The target was the large ribosomal subunit protein bL12 C-terminal domain-containing protein from Actinomycetes.

Target sequence: MRYDPTAEALARIERKLDLVMQHLGLHDYAPPAPDPLTEVRALIGQGKKIQAIKVYRELTGVGLKEAKDAVEMLETRR

Starting minibinder sequence: SMREEIEEKLDVFVSIVKSNPNMTEEDLEILLDMLEEDLRRNMPSLSDEDVEEILEIAKEMYKRIRA

Predicted structure:
């Protein structure tokens, strides 16, 4: 049986953050959420493709190939 | 096969290097770290020594591309 107290602590923190955000109305009444890829797009615009790939992987959990393909697609779409 | 998987990951690395001719030494370190993470996650049977050898191969490929 697997027990991971760190994963449980992170889940509690995330749930508390969600409750605070709901209480403040940021999820329910805020303008549309910012594009989660804003930093990735900014890095692409600065010519920092490798850092964009790194951030994309951190945000999405995908592998290096998938992140490279995604960043290249974003480069062509604007 | 294990060889084919390693070759595929090195091919992705090479593709990124070739498409970024202006990359810096810092960018190379970032890319190598990402390759290492990919190897350890997708090929957990590789020893630390195996992973280090693959990273040295990747560095050599980088040098030949940039020569």
């Amino acid at each position: 049986m697997r027990y991971d107290p760190t994963a449980e602590a992170l889940a509690r923190i995330e749930r508390k953050l969600d409750l605070v955000m709901q209480h403040l109305g940021l999820h329910d009444y805020a303008p549309p959420a910012p594009d989660p890829l804003t930093e990735v797009r900014a890095l692409i615009g600065q010519g920092k493709k490798i850092q964009a790939i790194k951030v994309y992987r951190e945000l999405t959990g995908v592998g290096l190939k998938e992140a490279k393909d995604a960043v290249e697609m974003l480069e062509t779409r604007r | 096969s294990m060889r084919e998987e390693i070759e595929e990951k090195l091919d992705v690395f090479v593709s990124i290097v070739k498409s970024n001719p202006n990359m810096t030494e810092e960018d190379l370190e970032i890319l190598l770290d990402m390759l290492e993470e990919d190897l350890r996650r997708n090929m957990p049977s590789l020893s630390d020594e195996d992973v280090e050898e693959i990273l040295e191969i990747a560095k050599e490929m980088y040098k030949r591309i940039r020569a």

All structures and changes in binding were predicted by computation, not measured at the bench.

## Variant 1: N20V

The starting design served as the first parent. N20V replaced a binder loop asparagine that rested against target K49 and I50. The predicted outcome for engagement of the target was a loss. The binder settled into a different pose, with V20 only grazing target R57, which suggested that N20 helped position this parent. The mutation was not kept.

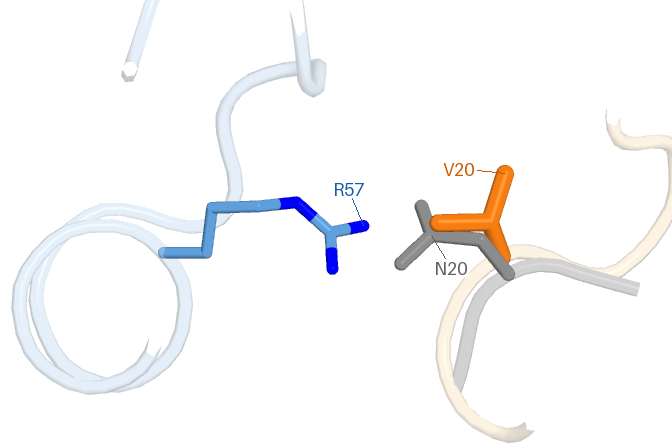
N20V near target R57, with the parent laid onto the new pose, the old side chain in gray, the new one in orange and the target residue in blue. In every panel, a dashed line is a polar contact in that particular model; the text follows the consensus of the predictions, so the two can differ.

## Variant 2: L35Y

L35Y put an aromatic ring in binder helix 2, where leucine had just brushed target L64. The variant seemed, in the prediction, to bind about as strongly as the parent. Binder Y35 and D38 now packed against target L64, but binder L31 lost that contact, and binder I16 and M23 came away from target I50. The gains and losses probably cancelled, and the parent stayed.

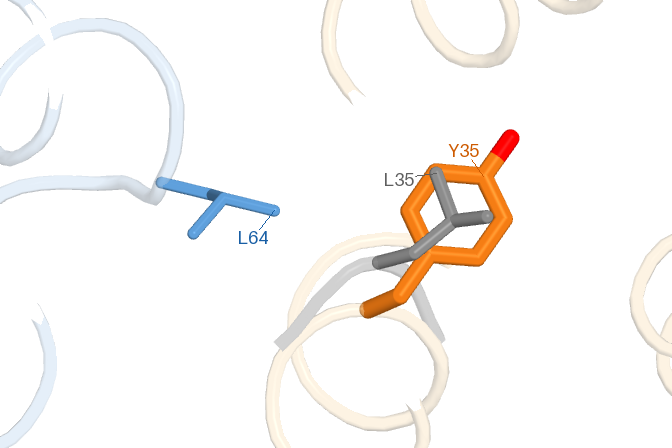
L35Y beside target L64.

## Variant 3: E37A

E37A removed a helix 2 glutamate that formed a salt bridge with target R57. Carrying it, the binder was predicted to bind like the parent. A37 hardly reached R57, so the bridge apparently added little, perhaps because pairing two charges also costs them their contact with water. E37 was retained.

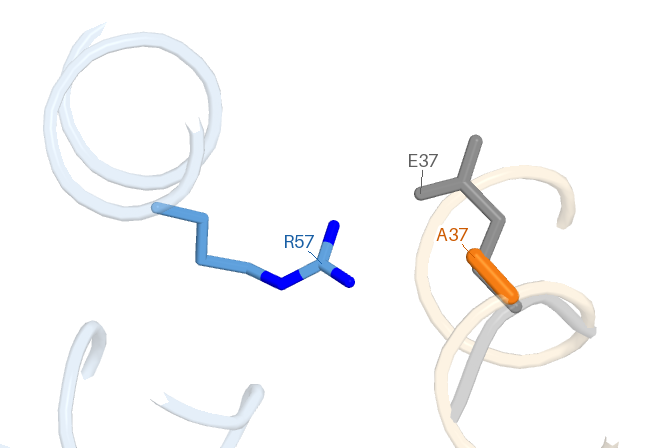
E37A beside target R57.

## Variant 4: D27R/E37D/R41Y

D27R/E37D/R41Y changed three helix 2 residues. D27 had leaned on target I50, and E37 had paired with target R57. R41 had hydrogen-bonded to the backbone of target G61 and V62, while sitting near the like charge of R57. Predicted affinity was sharply down from the parent, and the set was dropped.

No reliable bound arrangement emerged. An arginine at position 27 may have been repelled by the lysine-rich target surface, but its effect could not be separated from the other mutations.

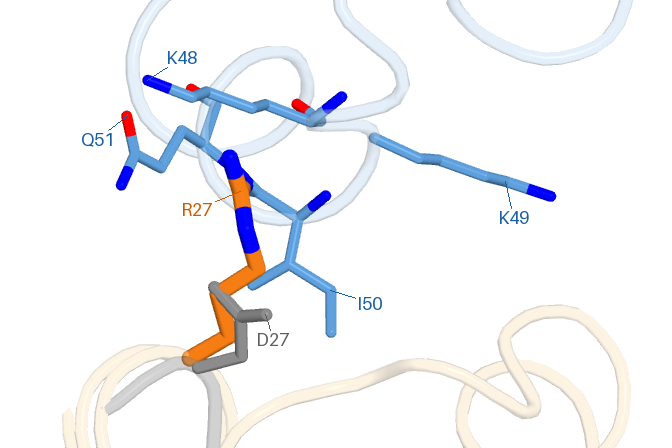
D27R with target K48, K49, I50 and Q51, the variant laid onto the parent's pose.

## Variant 5: V12T/I16V/M34R

V12T/I16V/M34R altered the binder's nonpolar face. In helix 1, V12 had touched target L64 and K65, and I16 had touched target I50, I53, L64 and K68. In helix 2, M34 had lain against target I53, K54, R57 and L64. Relative to the parent, modelled affinity was greatly lowered.

The binder could not be placed with confidence. Thinning the hydrophobic patch while adding positive charge near target K54 and R57 was a plausible combined cause. None of the mutations was kept.

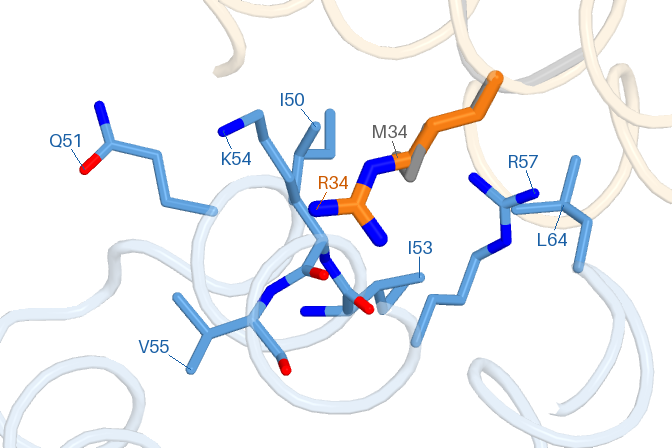
M34R among target I50, I53, K54, R57 and L64, the variant laid onto the parent's pose.

## Variant 6: N20E

N20E put an acid at the binder loop position that touched target K49 and I50. The computed outcome was a large loss in binding. E20 formed a salt bridge with target R57, but in a different pose. The new charge pair evidently did not make up for leaving the original arrangement, and the parent stood.

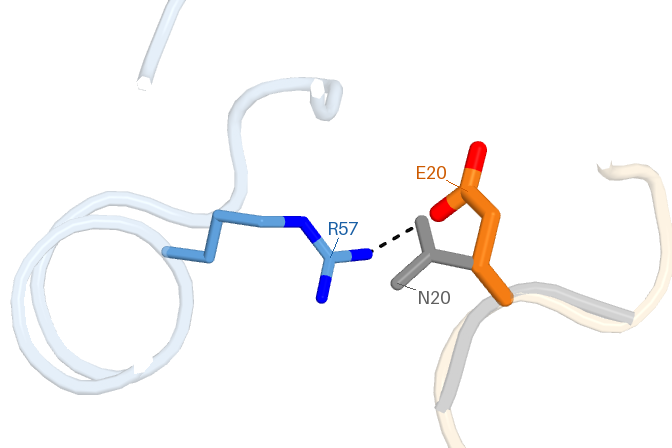
N20E and target R57, with the parent laid onto the new pose.

## Variant 7: N20G

N20G removed the loop side chain lying against target K49 and I50. It appeared from the prediction that this variant bound far less strongly than the parent. The pose changed, leaving G20 in faint contact with target R57. Lost packing and a more flexible loop were both possible causes. The mutation was discarded.

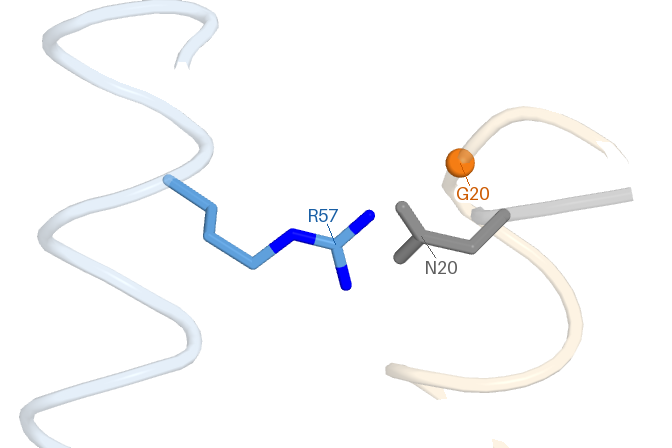
N20G and target R57, with the parent laid onto the new pose.

## Variant 8: N20Q

N20Q lengthened the side chain next to target K49 and I50 by one carbon, keeping its amide. With this mutation, the binder was expected to bind much worse than the parent. Q20 hydrogen-bonded to target R57, again in an altered pose. An amide alone was apparently not enough to hold this parent in place, and N20 remained.

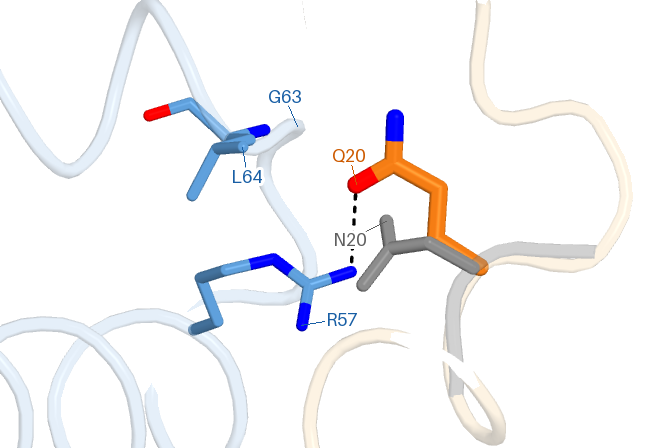
N20Q with target R57, G63 and L64, the parent laid onto the new pose.

## Variant 9: D27A

D27A trimmed the helix 2 aspartate that rested on target I50. Predicted affinity fell steeply, and the parent was retained. There was no dependable pose from which to read contacts. Because this mutation stood alone, it suggested that position 27 needed more polarity or reach than alanine offered.

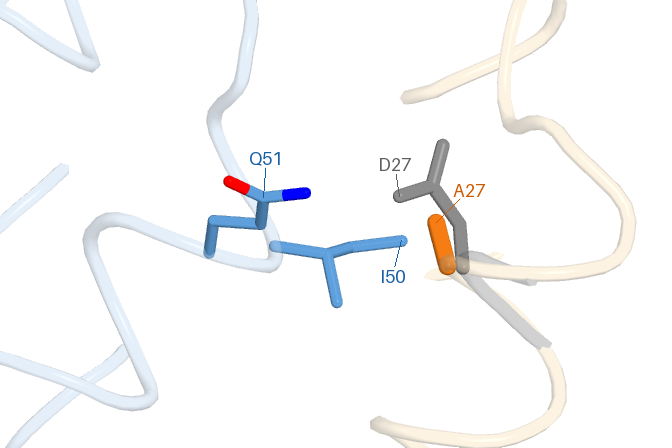
D27A with target I50 and Q51, the variant laid onto the parent's pose.

## Variant 10: V12L/E26R/R41Q

Next came V12L/E26R/R41Q. Binder V12 had contacted target L64 and K65, binder E26 had no stable partner on the target, and binder R41 had bonded to the backbone of target G61 and V62. Against the parent, computed affinity was much lower, and the set was dropped.

The bound geometry was uncertain. Crowding at position 12, added positive charge at 26 or lost backbone bonds at 41 could each have contributed.

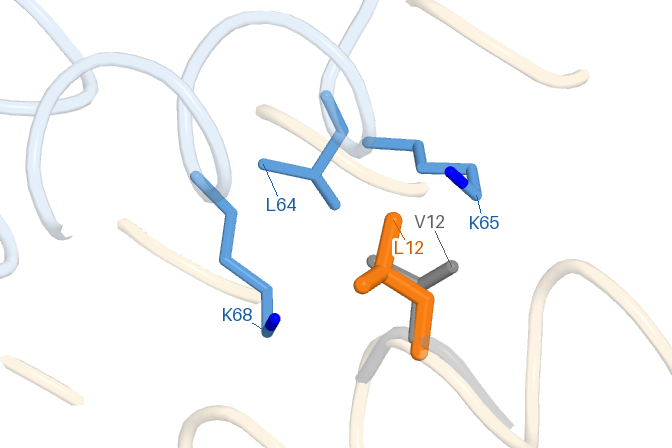
V12L with target L64, K65 and K68, the variant laid onto the parent's pose.

## Variant 11: E4A/N20V/I30D

E4A/N20V/I30D spanned helix 1, the loop and helix 2. Binder E4 had made no lasting target contact, N20 had touched target K49 and I50, and I30 had packed against target I50 and K54. The predicted outcome for target engagement was an improvement, and this variant became the parent.

D30 formed a salt bridge with target K54, V20 kept the loop's contacts with K49 and I50, and A4 stayed off the interface. Binder D38 gained packing against target G63 and L64, while binder I16 lost target I50. The new charge pair was a likely contributor, though no variant isolated it. N20V alone had been unfavorable, so its effect seemed to depend on the accompanying mutations.

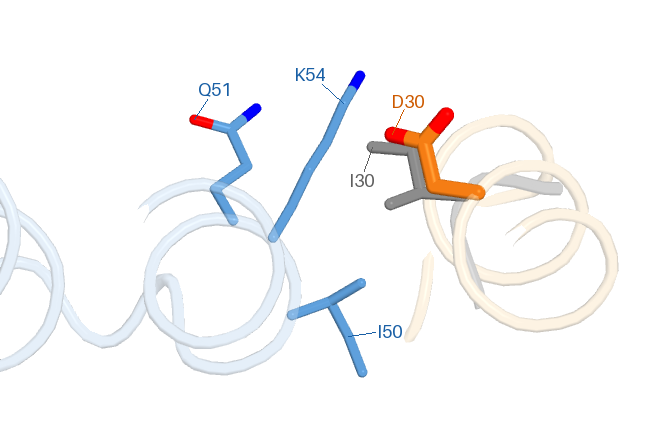
I30D with target I50, Q51 and K54.

## Variant 12: D27N

D27N exchanged the helix 2 acid against target I50 for an amide of similar size. This variant seemed, as modelled, to bind more strongly than the parent, and it was carried forward. N27 kept the I50 contact and added a hydrogen bond to target Q51. Together with D27A, this suggested that shape and hydrogen bonding mattered more here than negative charge.

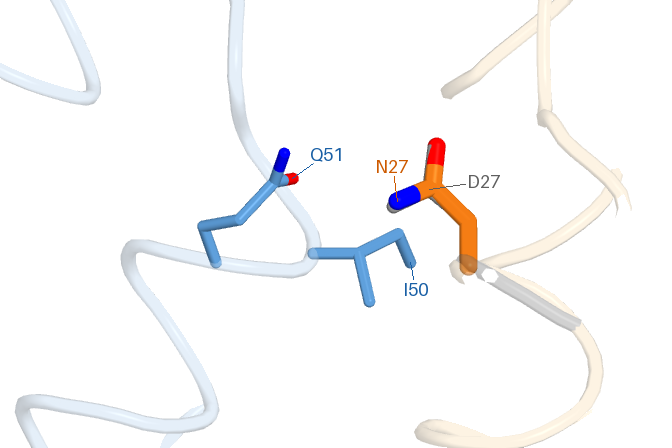
D27N with target I50 and Q51, the previous parent laid onto the new pose.

## Variant 13: D38L

D38L replaced a helix 2 aspartate that, in the current parent, paired with target R57, packed against target G63 and L64, and hydrogen-bonded to the L64 backbone. Carrying leucine, the binder was predicted to bind far worse. No trustworthy pose was found. Leucine could supply neither the salt bridge nor the hydrogen bond, which probably explained the loss. D38 was kept.

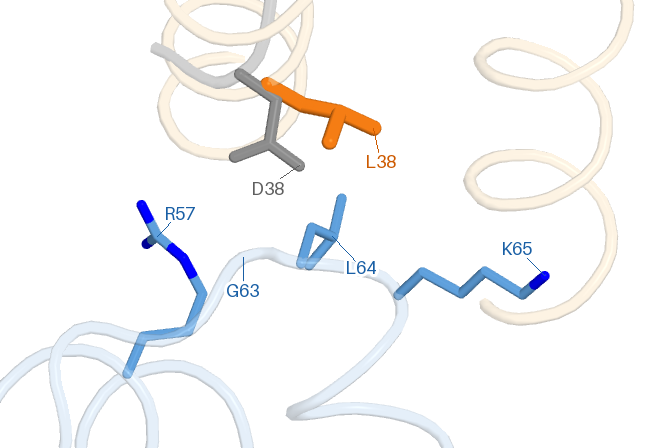
D38L with target R57, G63, L64 and K65.

## Variant 14: N27D/E49A/I54T

N27D/E49A/I54T restored aspartate where binder N27 had contacted target I50 and Q51. It also changed binder E49 and I54, helix 3 residues with no persistent target contact. Predicted affinity was far below that of the parent, which was retained.

D27 no longer engaged the target steadily, nor did A49 or T54, and binder D30 lost its packing against target K54. The reversion probably hurt, and threonine may also have loosened the binder's own helical packing.

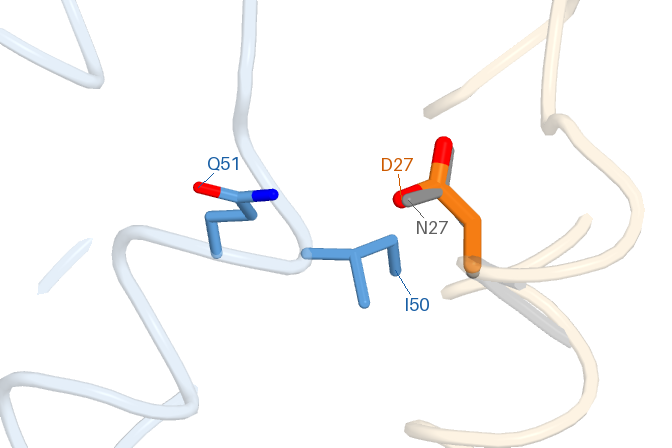
N27D with target I50 and Q51.

## Variant 15: N27D/E49A/I57T

N27D/E49A/I57T again removed the amide beside target I50 and Q51, this time placing the threonine at binder I57. Like E49, that helix 3 residue had no regular target partner. Relative to the parent, expected affinity was lowered, and the set was not kept.

None of the new residues held a target contact. Binder D30 lost its packing against target K54, and binder D38 lost its bridge to target R57 and its contact with target G63. The contacts did not explain why this loss was milder than with I54T.

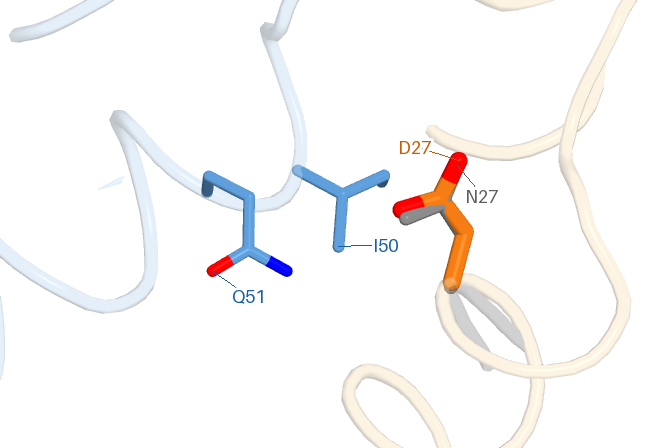
N27D beside target I50 and Q51.

## Variant 16: E37D

E37D shortened the helix 2 acid paired with target R57. The predicted outcome was essentially no change in binding, so the parent stayed. D37 preserved the salt bridge. As with E37A in the starting design, the position appeared tolerant.

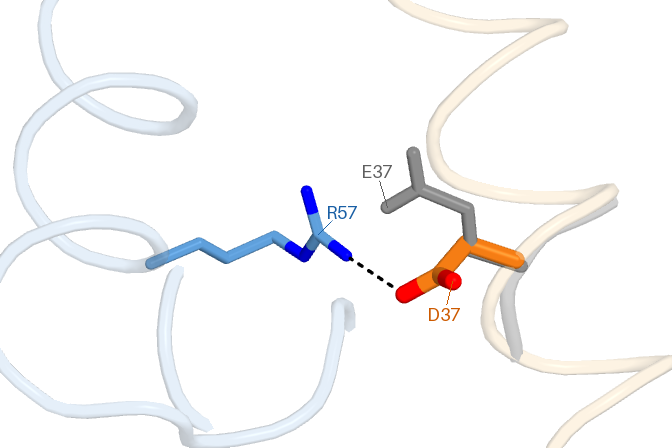
E37D beside target R57.

## Variant 17: S15E/L31A/M34L

S15E/L31A/M34L changed both contacting helices. Binder S15 had touched target K68, L31 had touched target L64, and M34 had spanned target I53, K54, R57 and L64. The variant appeared in the prediction to bind far more weakly than the parent and was discarded.

E15 kept its K68 contact and added a salt bridge, but A31 only skimmed target I50, and L34 no longer reached R57. Binder V12, I16 and S19 gained packing against target K68, I50 and K49, respectively. Meanwhile, binder N27 lost its bond to target Q51, and binder D30 lost both packing and charge pairing with target K54. The gains along helix 1 apparently could not offset the losses along helix 2, though no single mutation could be blamed.

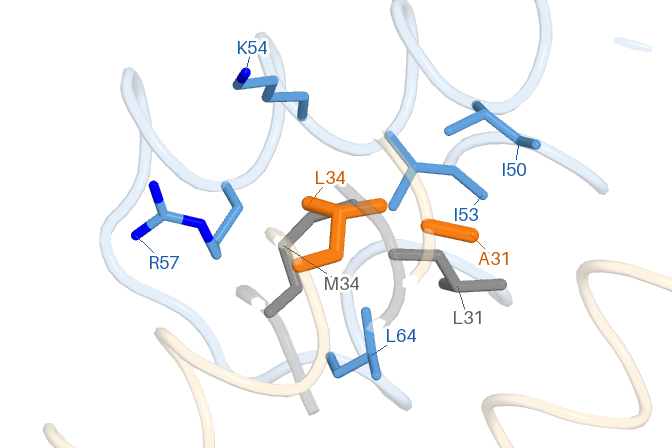
M34L and L31A with target I50, I53, K54, R57 and L64.

## Final design

The best design was variant 12, carrying E4A/N20V/D27N/I30D. It was predicted to bind far better than the starting design, with a confidently modelled interface.

Final sequence: SMRAEIEEKLDVFVSIVKSVPNMTEENLEDLLDMLEEDLRRNMPSLSDEDVEEILEIAKEMYKRIRA

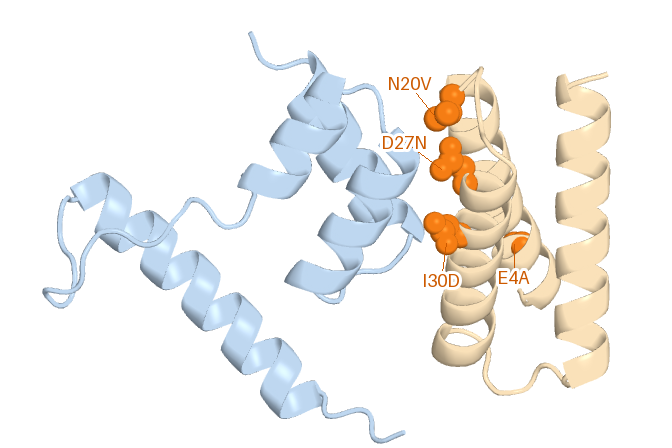
The whole final complex, with the target in pale blue, the binder in pale orange and the side chains changed by E4A/N20V/D27N/I30D as orange spheres.

## What the target wants

The predictions favored a nonpolar center with polar and acidic partners around it. Binder V12, I16, L31 and M34 gathered around target L64, with I16 and M34 also covering target I53. Every variant that altered this group fared far worse, although each carried several mutations. Nearby, binder S15 rested against target K68, and binder S19 hydrogen-bonded to target K49.

Along helix 2, the favored design had a small amide at position 27 for target I50 and Q51, an aspartate at 30 for target K54, and an aspartate at 38 for target R57 and the L64 backbone. Position 37 tolerated alanine or aspartate, and position 35 tolerated tyrosine, without benefit.

The predictions argued against alanine at 27, leucine at 38 and changing loop position 20 on its own in the starting design, where valine was accepted only alongside E4A/I30D. Less directly, they argued against adding arginine opposite this positively charged surface or replacing helix 3 isoleucines with threonine. A new salt bridge accompanied a predicted gain only when the pose and the surrounding contacts were largely preserved.